Designing an antibody Fv against ISG20L2

The target was ISG20L2 (UniProt Q9H9L3): PRKMVAIDCEMVGTGPKGHVSSLARCSIVNYNGDVLYDEYILPPCHIVDYRTRWSGIRKQHMVNATPFKIARGQILKILTGKIVVGHAIHNDFKALQYFHPKSLTRDTSHIPPLNRKADCPENATMSLKHLTKKLLNRDIQVGKSGHSSVEDAQATMELYKLVEVEWEEHLARNPP

The starting Fv, numbered sequentially along each chain, was: VH: QVQLVQSGAEVKKPGASVKVSCKASGYTFTSYYMHWVRQAPGQGLEWVGWINPFSGDTFYAQKFRGRVTMTRDTSISTAYMELSRLRSDDTAVYYCARSGTYYYDSGPRFDPWGRGTLVTVSS VL: QAVLTQPPSVSGAPGQRVTISCTGSSSDIGLGYDVHWYQQLPGTAPKLLIYDNSNRPSGVPDRFSGSKSGTSASLAITGLQAEDEADYYCQSYDSSLEGWVFGGGTQLTVL

Co-folded model of the target and the binder:
Amino acid sequence: PRKMVAIDCEMVGTGPKGHVSSLARCSIVNYNGDVLYDEYILPPCHIVDYRTRWSGIRKQHMVNATPFKIARGQILKILTGKIVVGHAIHNDFKALQYFHPKSLTRDTSHIPPLNRKADCPENATMSLKHLTKKLLNRDIQVGKSGHSSVEDAQATMELYKLVEVEWEEHLARNPP
Amino acid sequence: QVQLVQSGAEVKKPGASVKVSCKASGYTFTSYYMHWVRQAPGQGLEWVGWINPFSGDTFYAQKFRGRVTMTRDTSISTAYMELSRLRSDDTAVYYCARSGTYYYDSGPRFDPWGRGTLVTVSS
Amino acid sequence: QAVLTQPPSVSGAPGQRVTISCTGSSSDIGLGYDVHWYQQLPGTAPKLLIYDNSNRPSGVPDRFSGSKSGTSASLAITGLQAEDEADYYCQSYDSSLEGWVFGGGTQLTVL
Repeated sequence: PRKMVAIDCEMVGTGPKGHVSSLARCSIVNYNGDVLYDEYILPPCHIVDYRTRWSGIRKQHMVNATPFKIARGQILKILTGKIVVGHAIHNDFKALQYFHPKSLTRDTSHIPPLNRKADCPENATMSLKHLTKKLLNRDIQVGKSGHSSVEDAQATMELYKLVEVEWEEHLARNPP
Repeated sequence: QVQLVQSGAEVKKPGASVKVSCKASGYTFTSYYMHWVRQAPGQGLEWVGWINPFSGDTFYAQKFRGRVTMTRDTSISTAYMELSRLRSDDTAVYYCARSGTYYYDSGPRFDPWGRGTLVTVSS
Repeated sequence: QAVLTQPPSVSGAPGQRVTISCTGSSSDIGLGYDVHWYQQLPGTAPKLLIYDNSNRPSGVPDRFSGSKSGTSASLAITGLQAEDEADYYCQSYDSSLEGWVFGGGTQLTVL
């Protein structure tokens, strides 16, 4: 059986007016929530907007951050061959400039049984914060200092476990 | 209708550079990746790299790094590929081809393709 | 030196069925990446024929079909017609190379 990891990334604004999202932190946890990777990452282009209120990224974090190309190589080595769980995970893959196989990808923002457990419409896109509060009785992303990608990756894995058996069986019957 | 119209054939000497263009129409240029794929005479298809027309980000196949530069001009919906220090084994038809985004449900397939630009490198 | 292995040629008579194999590795098809197929008629650019292993774009007849299993994929053409004479390429993504990879191509001859 394939190993499973959860990923969460934090982005900063680059490009014109800071509208391009570039990777500035990535955290990966295993099935038990142990941290496999947690690094600040220096984008290859000028940071226009640290987006600190959401990202938690500050200028001091970039001083010793791992350059994007190196960090990307480290991250992809961890993800290759594994089932990867994330929340709105397409944004993480976009920031990584990475194509993970559809059959090995799990997106907690698009799992109807998970939404049903949270008393949410099955086709709605719910925030990680909302699902975590409803289903795990935990508050994440608290305060104005920004999100913790470790905390968010751990929450994402716990949410997936609530529907793992049902959803893995569904995907086996209905391959993506 | 979605179309990719490429520049005309080029003849170059070894050591020169060539810049091929690919003008897109019928879709939002900045919403899809543009790829370059080449085909030497009698040979198969070989991927050269991609550009994200929105951001200008590029990624090149390892064998072309240092010799290829991909750019675009969003005001005229045109992608460019420049290959430098040409060798005779760079003689090929160079295609542009559109692909979807990184999103896993879009898949990395090429549709449509340009008609190709023949680049001949000879003394 | 194609990353994906295809037979160099196949042939069949009109009305017959032919298959074209596409064999990859544990870093591409075997890792779970989808396979796409392209038809290249003589003197023309490739055209998307099958995507995501088995889906047909609008305008592609249902006598073309695709499948994937393990590290391999297959394109099947039934009811072979003269206009099917072309080169056929499979394509996937390879994580080790971090790039798009093609088969070496299969020349289909209709007898």

Every structure and outcome here came from computation, not measurement.

1. VH D105E greatly strengthened predicted binding and gave us our working design. The starting Fv could not be placed reliably on the target, whereas this one could. Yet VH Glu105, in CDR-H3, made no consistent contact, so the contacts did not explain the gain.

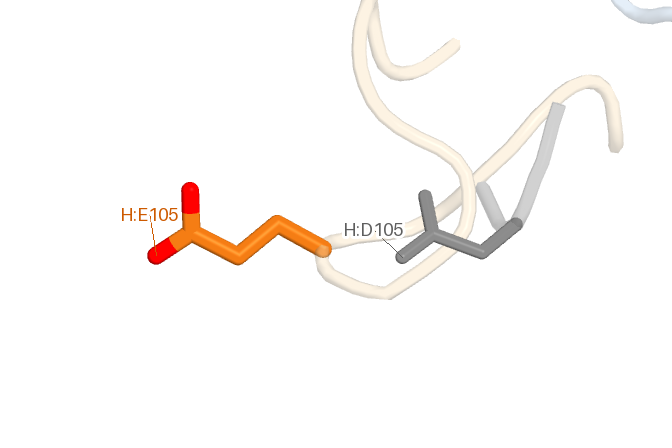
VH D105E, with the old binder overlaid on the new pose, shows the old side chain in gray and the new in orange, with no target residue (otherwise blue) near enough to draw. These views use one predicted model apiece and draw its polar contacts as dashes; a bond that most other predictions lack is treated as absent in the text.

2. When it came to VH F54Y, S55I and E105D, predicted binding got much worse. In CDR-H2, VH Tyr54 exchanged target Gly15 for Pro16, and VH Ile55 joined it against target Val20. VH Asn52 lost its hydrogen bond to target Gln97. No single mutation could be blamed.

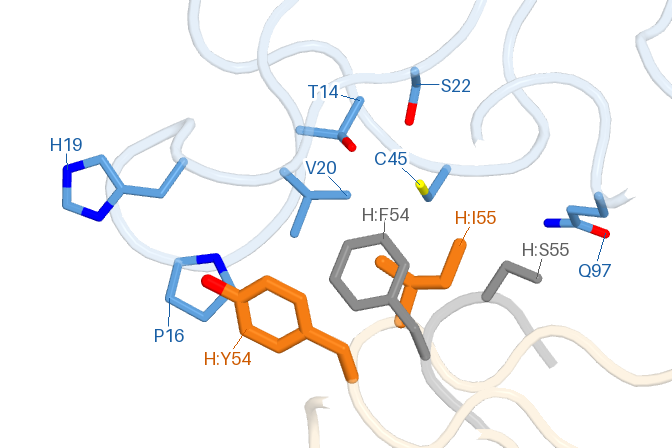
VH F54Y and S55I are shown with target Pro16, Val20, Cys45 and Gln97.

3. With VH F54Y, S55E and E105D, the Fv was expected to bind far less tightly. VH Phe54 had rested on target Gly15 and Val20, but now no dependable pose emerged, leaving no new contacts to interpret.

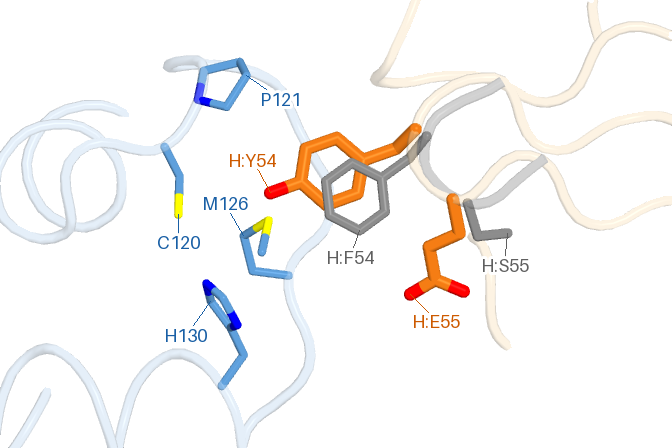
VH F54Y and S55E appear near target Cys120, Pro121, Met126 and His130, with the old binder overlaid on the new pose.

4. Under VH T58E and VL D34E, the modelled interface became much weaker. VL Glu34 reached the backbone of target Lys102, but VH position 58 lost its backbone hydrogen bond to target Lys69, and VH Tyr33 and Trp50 stopped packing against target Gln97. Those losses may have outweighed the gains.

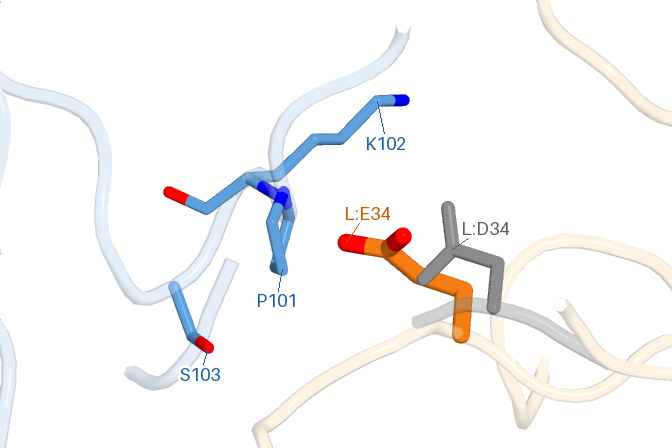
VL D34E is shown with target Pro101, Lys102 and Ser103.

5. The form carrying VH Y103D and G107L with VL S95D was predicted to perform far worse than the working design. It could not be placed with confidence. VH Tyr103 had lain against target His90, Phe99 and Lys102, so trading its ring for a small carboxylate was plausibly costly, though this trial did not isolate it.

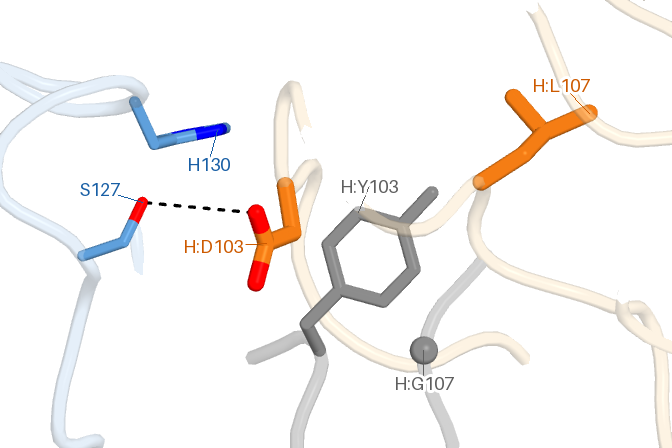
VH Y103D and G107L appear near target Ser127 and His130, with the old binder overlaid on the new pose.

6. VH F54H, S55T and D57F with VL D34E slightly strengthened predicted binding, and all entered the working design. VH Asp57 had hydrogen-bonded to target Gln97; VH Phe57 instead lay against target Phe68, Lys69 and Arg72, whose ring and long aliphatic stems can suit an aromatic partner. VH His54 hydrogen-bonded to target Thr14, VH Thr55 met target Pro44 and Cys45, and VL Glu34 bonded to the backbone of target Lys102. VH Thr58 and Phe59 lost contacts, and the net gain belonged to the set.

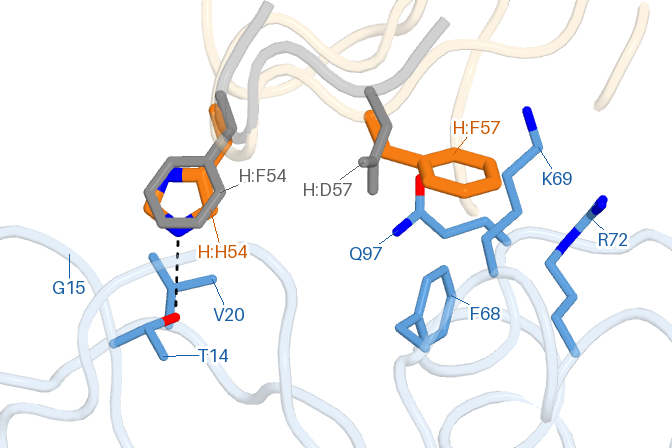
VH F54H and D57F are shown with target Thr14, Val20, Phe68, Lys69 and Arg72.

7. As for VH Y33L and P108V, computed binding got much worse. VH position 33, in CDR-H1, left target Gln97 for Phe99, which VH position 108 still touched. The pose shifted, and VH Thr55 left target Pro44 and Cys45. The lost ring or the rigid proline may have helped seat the loops.

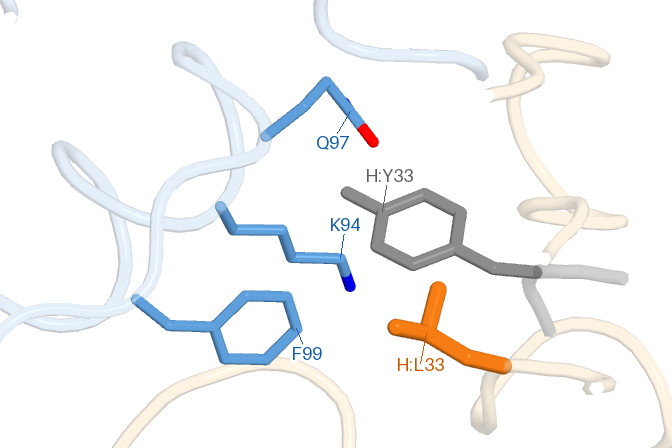
VH Y33L is shown with target Lys94, Gln97 and Phe99.

8. With VH T58E and VL D52E, the Fv was expected to bind about as tightly, and neither was kept. VH Glu58 gained a salt bridge to target Lys69, while VL Glu52, in CDR-L2, preserved the aspartate's bridge to target Lys102. Packing lost by VH Asn52 and Thr55 perhaps offset the gains.

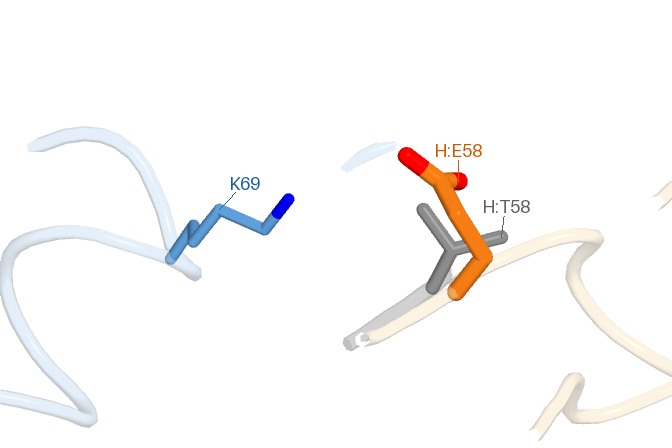
VH T58E is shown with target Lys69.

9. Under VH H54Y and VL D52E, the modelled interface became slightly stronger, and both joined the working design. VH Tyr54 gave up the hydrogen bond to target Thr14 but covered Pro16 as well as Val20, a nonpolar patch that may suit a larger ring. VL Glu52 again paired with target Lys102. Neither mutation was tested alone.

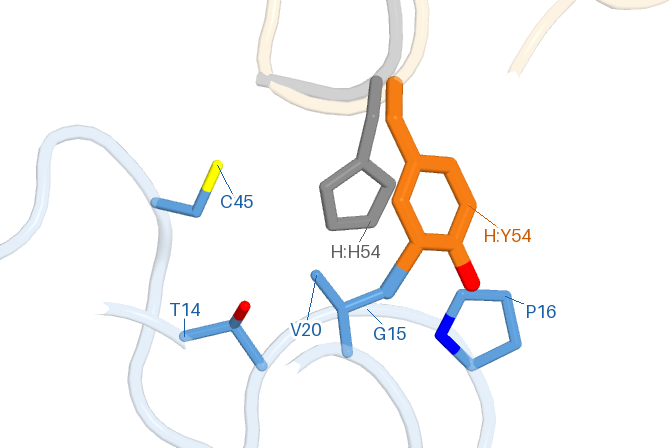
VH H54Y is shown with target Thr14, Pro16 and Val20.

10. The VH T58E form was predicted to perform on a par with the working design and was set aside. A glancing contact with target Lys69 became a salt bridge, while CDR-H3 lost some packing against target His90 and Lys94. Surface charge pairs often barely repay the cost of shedding water, which may have applied here.

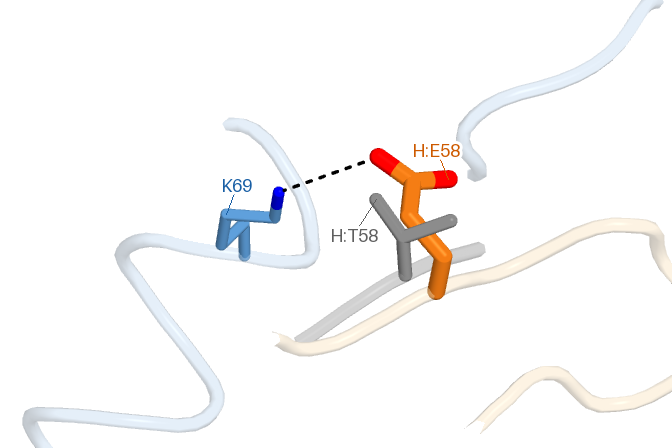
VH T58E appears beside target Lys69.

11. VH F57L left predicted binding about as it was and was not kept. The leucine held on to target Phe68 and exchanged Lys69 and Arg72 for Gln97, while VH Tyr33 and Trp50 picked up target Phe99. A hydrophobic side chain without a ring apparently sufficed.

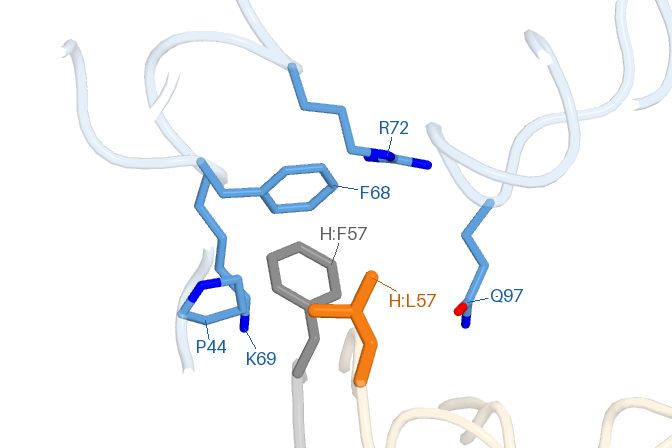
VH F57L is shown with target Phe68, Lys69, Arg72 and Gln97.

12. When it came to VH F57D and E105D with VL E34D, predicted binding got much worse. VH Asp57 abandoned target Phe68, Lys69 and Arg72 to hydrogen-bond with Gln97, which lost its contacts with VH Tyr33 and Asn52. VL Asp34 gained a salt bridge to target Lys102. Lost packing was a plausible cause, but the reversions came together.

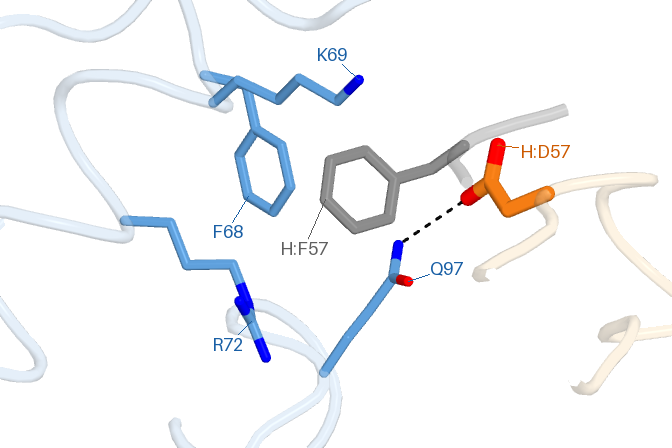
VH F57D is shown with target Phe68, Lys69, Arg72 and Gln97.

13. With VH T58E and S106Q, the Fv was expected to bind about as tightly, so the working design stood. This time VH Glu58 only grazed target Lys69, and neither serine nor glutamine at VH position 106 engaged the target consistently.

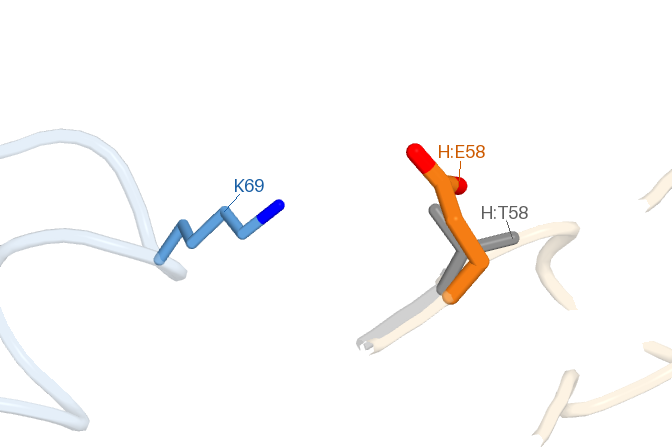
VH T58E is drawn with target Lys69.

14. Under VH Y33F and E105D, the modelled interface became neither clearly stronger nor weaker, and the pair was dropped. VH Phe33 kept target Gln97 and added Phe99, suggesting the hydroxyl was dispensable. VH Asp105 formed a salt bridge with target Lys94, so aspartate was tolerated in this setting.

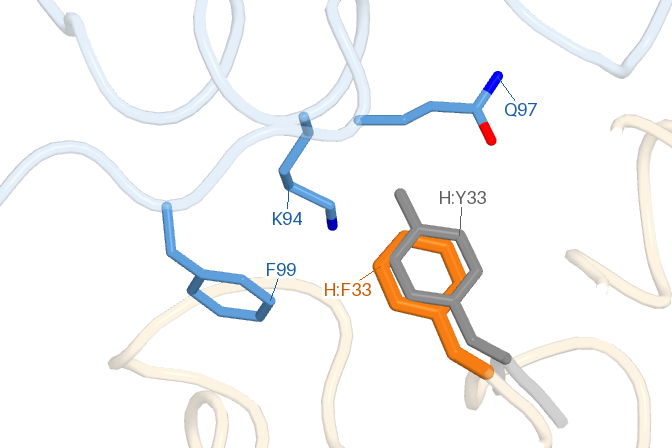
VH Y33F is shown with target Lys94, Gln97 and Phe99.

The best design came from trial 9, carrying VH F54Y, S55T, D57F and D105E with VL D34E and D52E. It had a confidently modelled interface and far better predicted binding than the start.

Its sequence was: VH: QVQLVQSGAEVKKPGASVKVSCKASGYTFTSYYMHWVRQAPGQGLEWVGWINPYTGFTFYAQKFRGRVTMTRDTSISTAYMELSRLRSDDTAVYYCARSGTYYYESGPRFDPWGRGTLVTVSS VL: QAVLTQPPSVSGAPGQRVTISCTGSSSDIGLGYEVHWYQQLPGTAPKLLIYENSNRPSGVPDRFSGSKSGTSASLAITGLQAEDEADYYCQSYDSSLEGWVFGGGTQLTVL

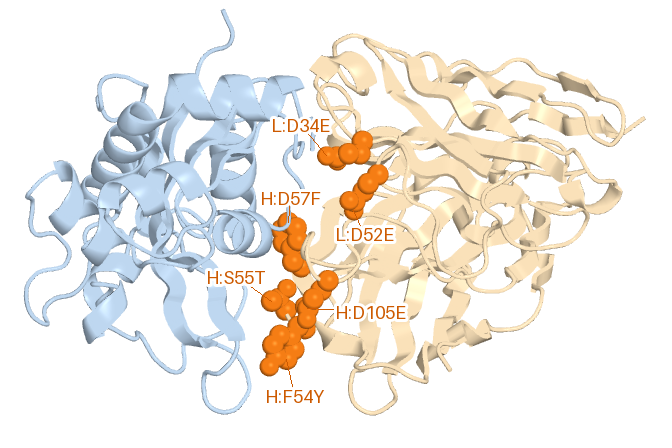
The final complex shows the target in pale blue and the Fv in pale orange, with side chains changed from the start as orange spheres.

So what did this target want? The predictions favored broad aromatic packing. In CDR-H3, VH Tyr102, Tyr103 and Tyr104 gathered around target His90, with VH Tyr103 and Pro108 against target Phe99. Target Gln97 took a hydrogen bond from VH Asn52 and packing from VH Trp50 and a ring at VH position 33. In CDR-H2, the favored combination put VH Tyr54 on target Pro16 and Val20, VH Thr55 on target Cys45, and phenylalanine or leucine at VH position 57 on target Phe68. Acidic side chains at VL positions 34 and 52 held target Lys102.

Glutamate was the safer choice at VH position 105, for reasons the contacts did not reveal, whereas at VH position 58 it brought no predicted gain. The predictions argued against combinations that removed the rings at VH positions 33 or 103, or returned aspartate to VH position 57.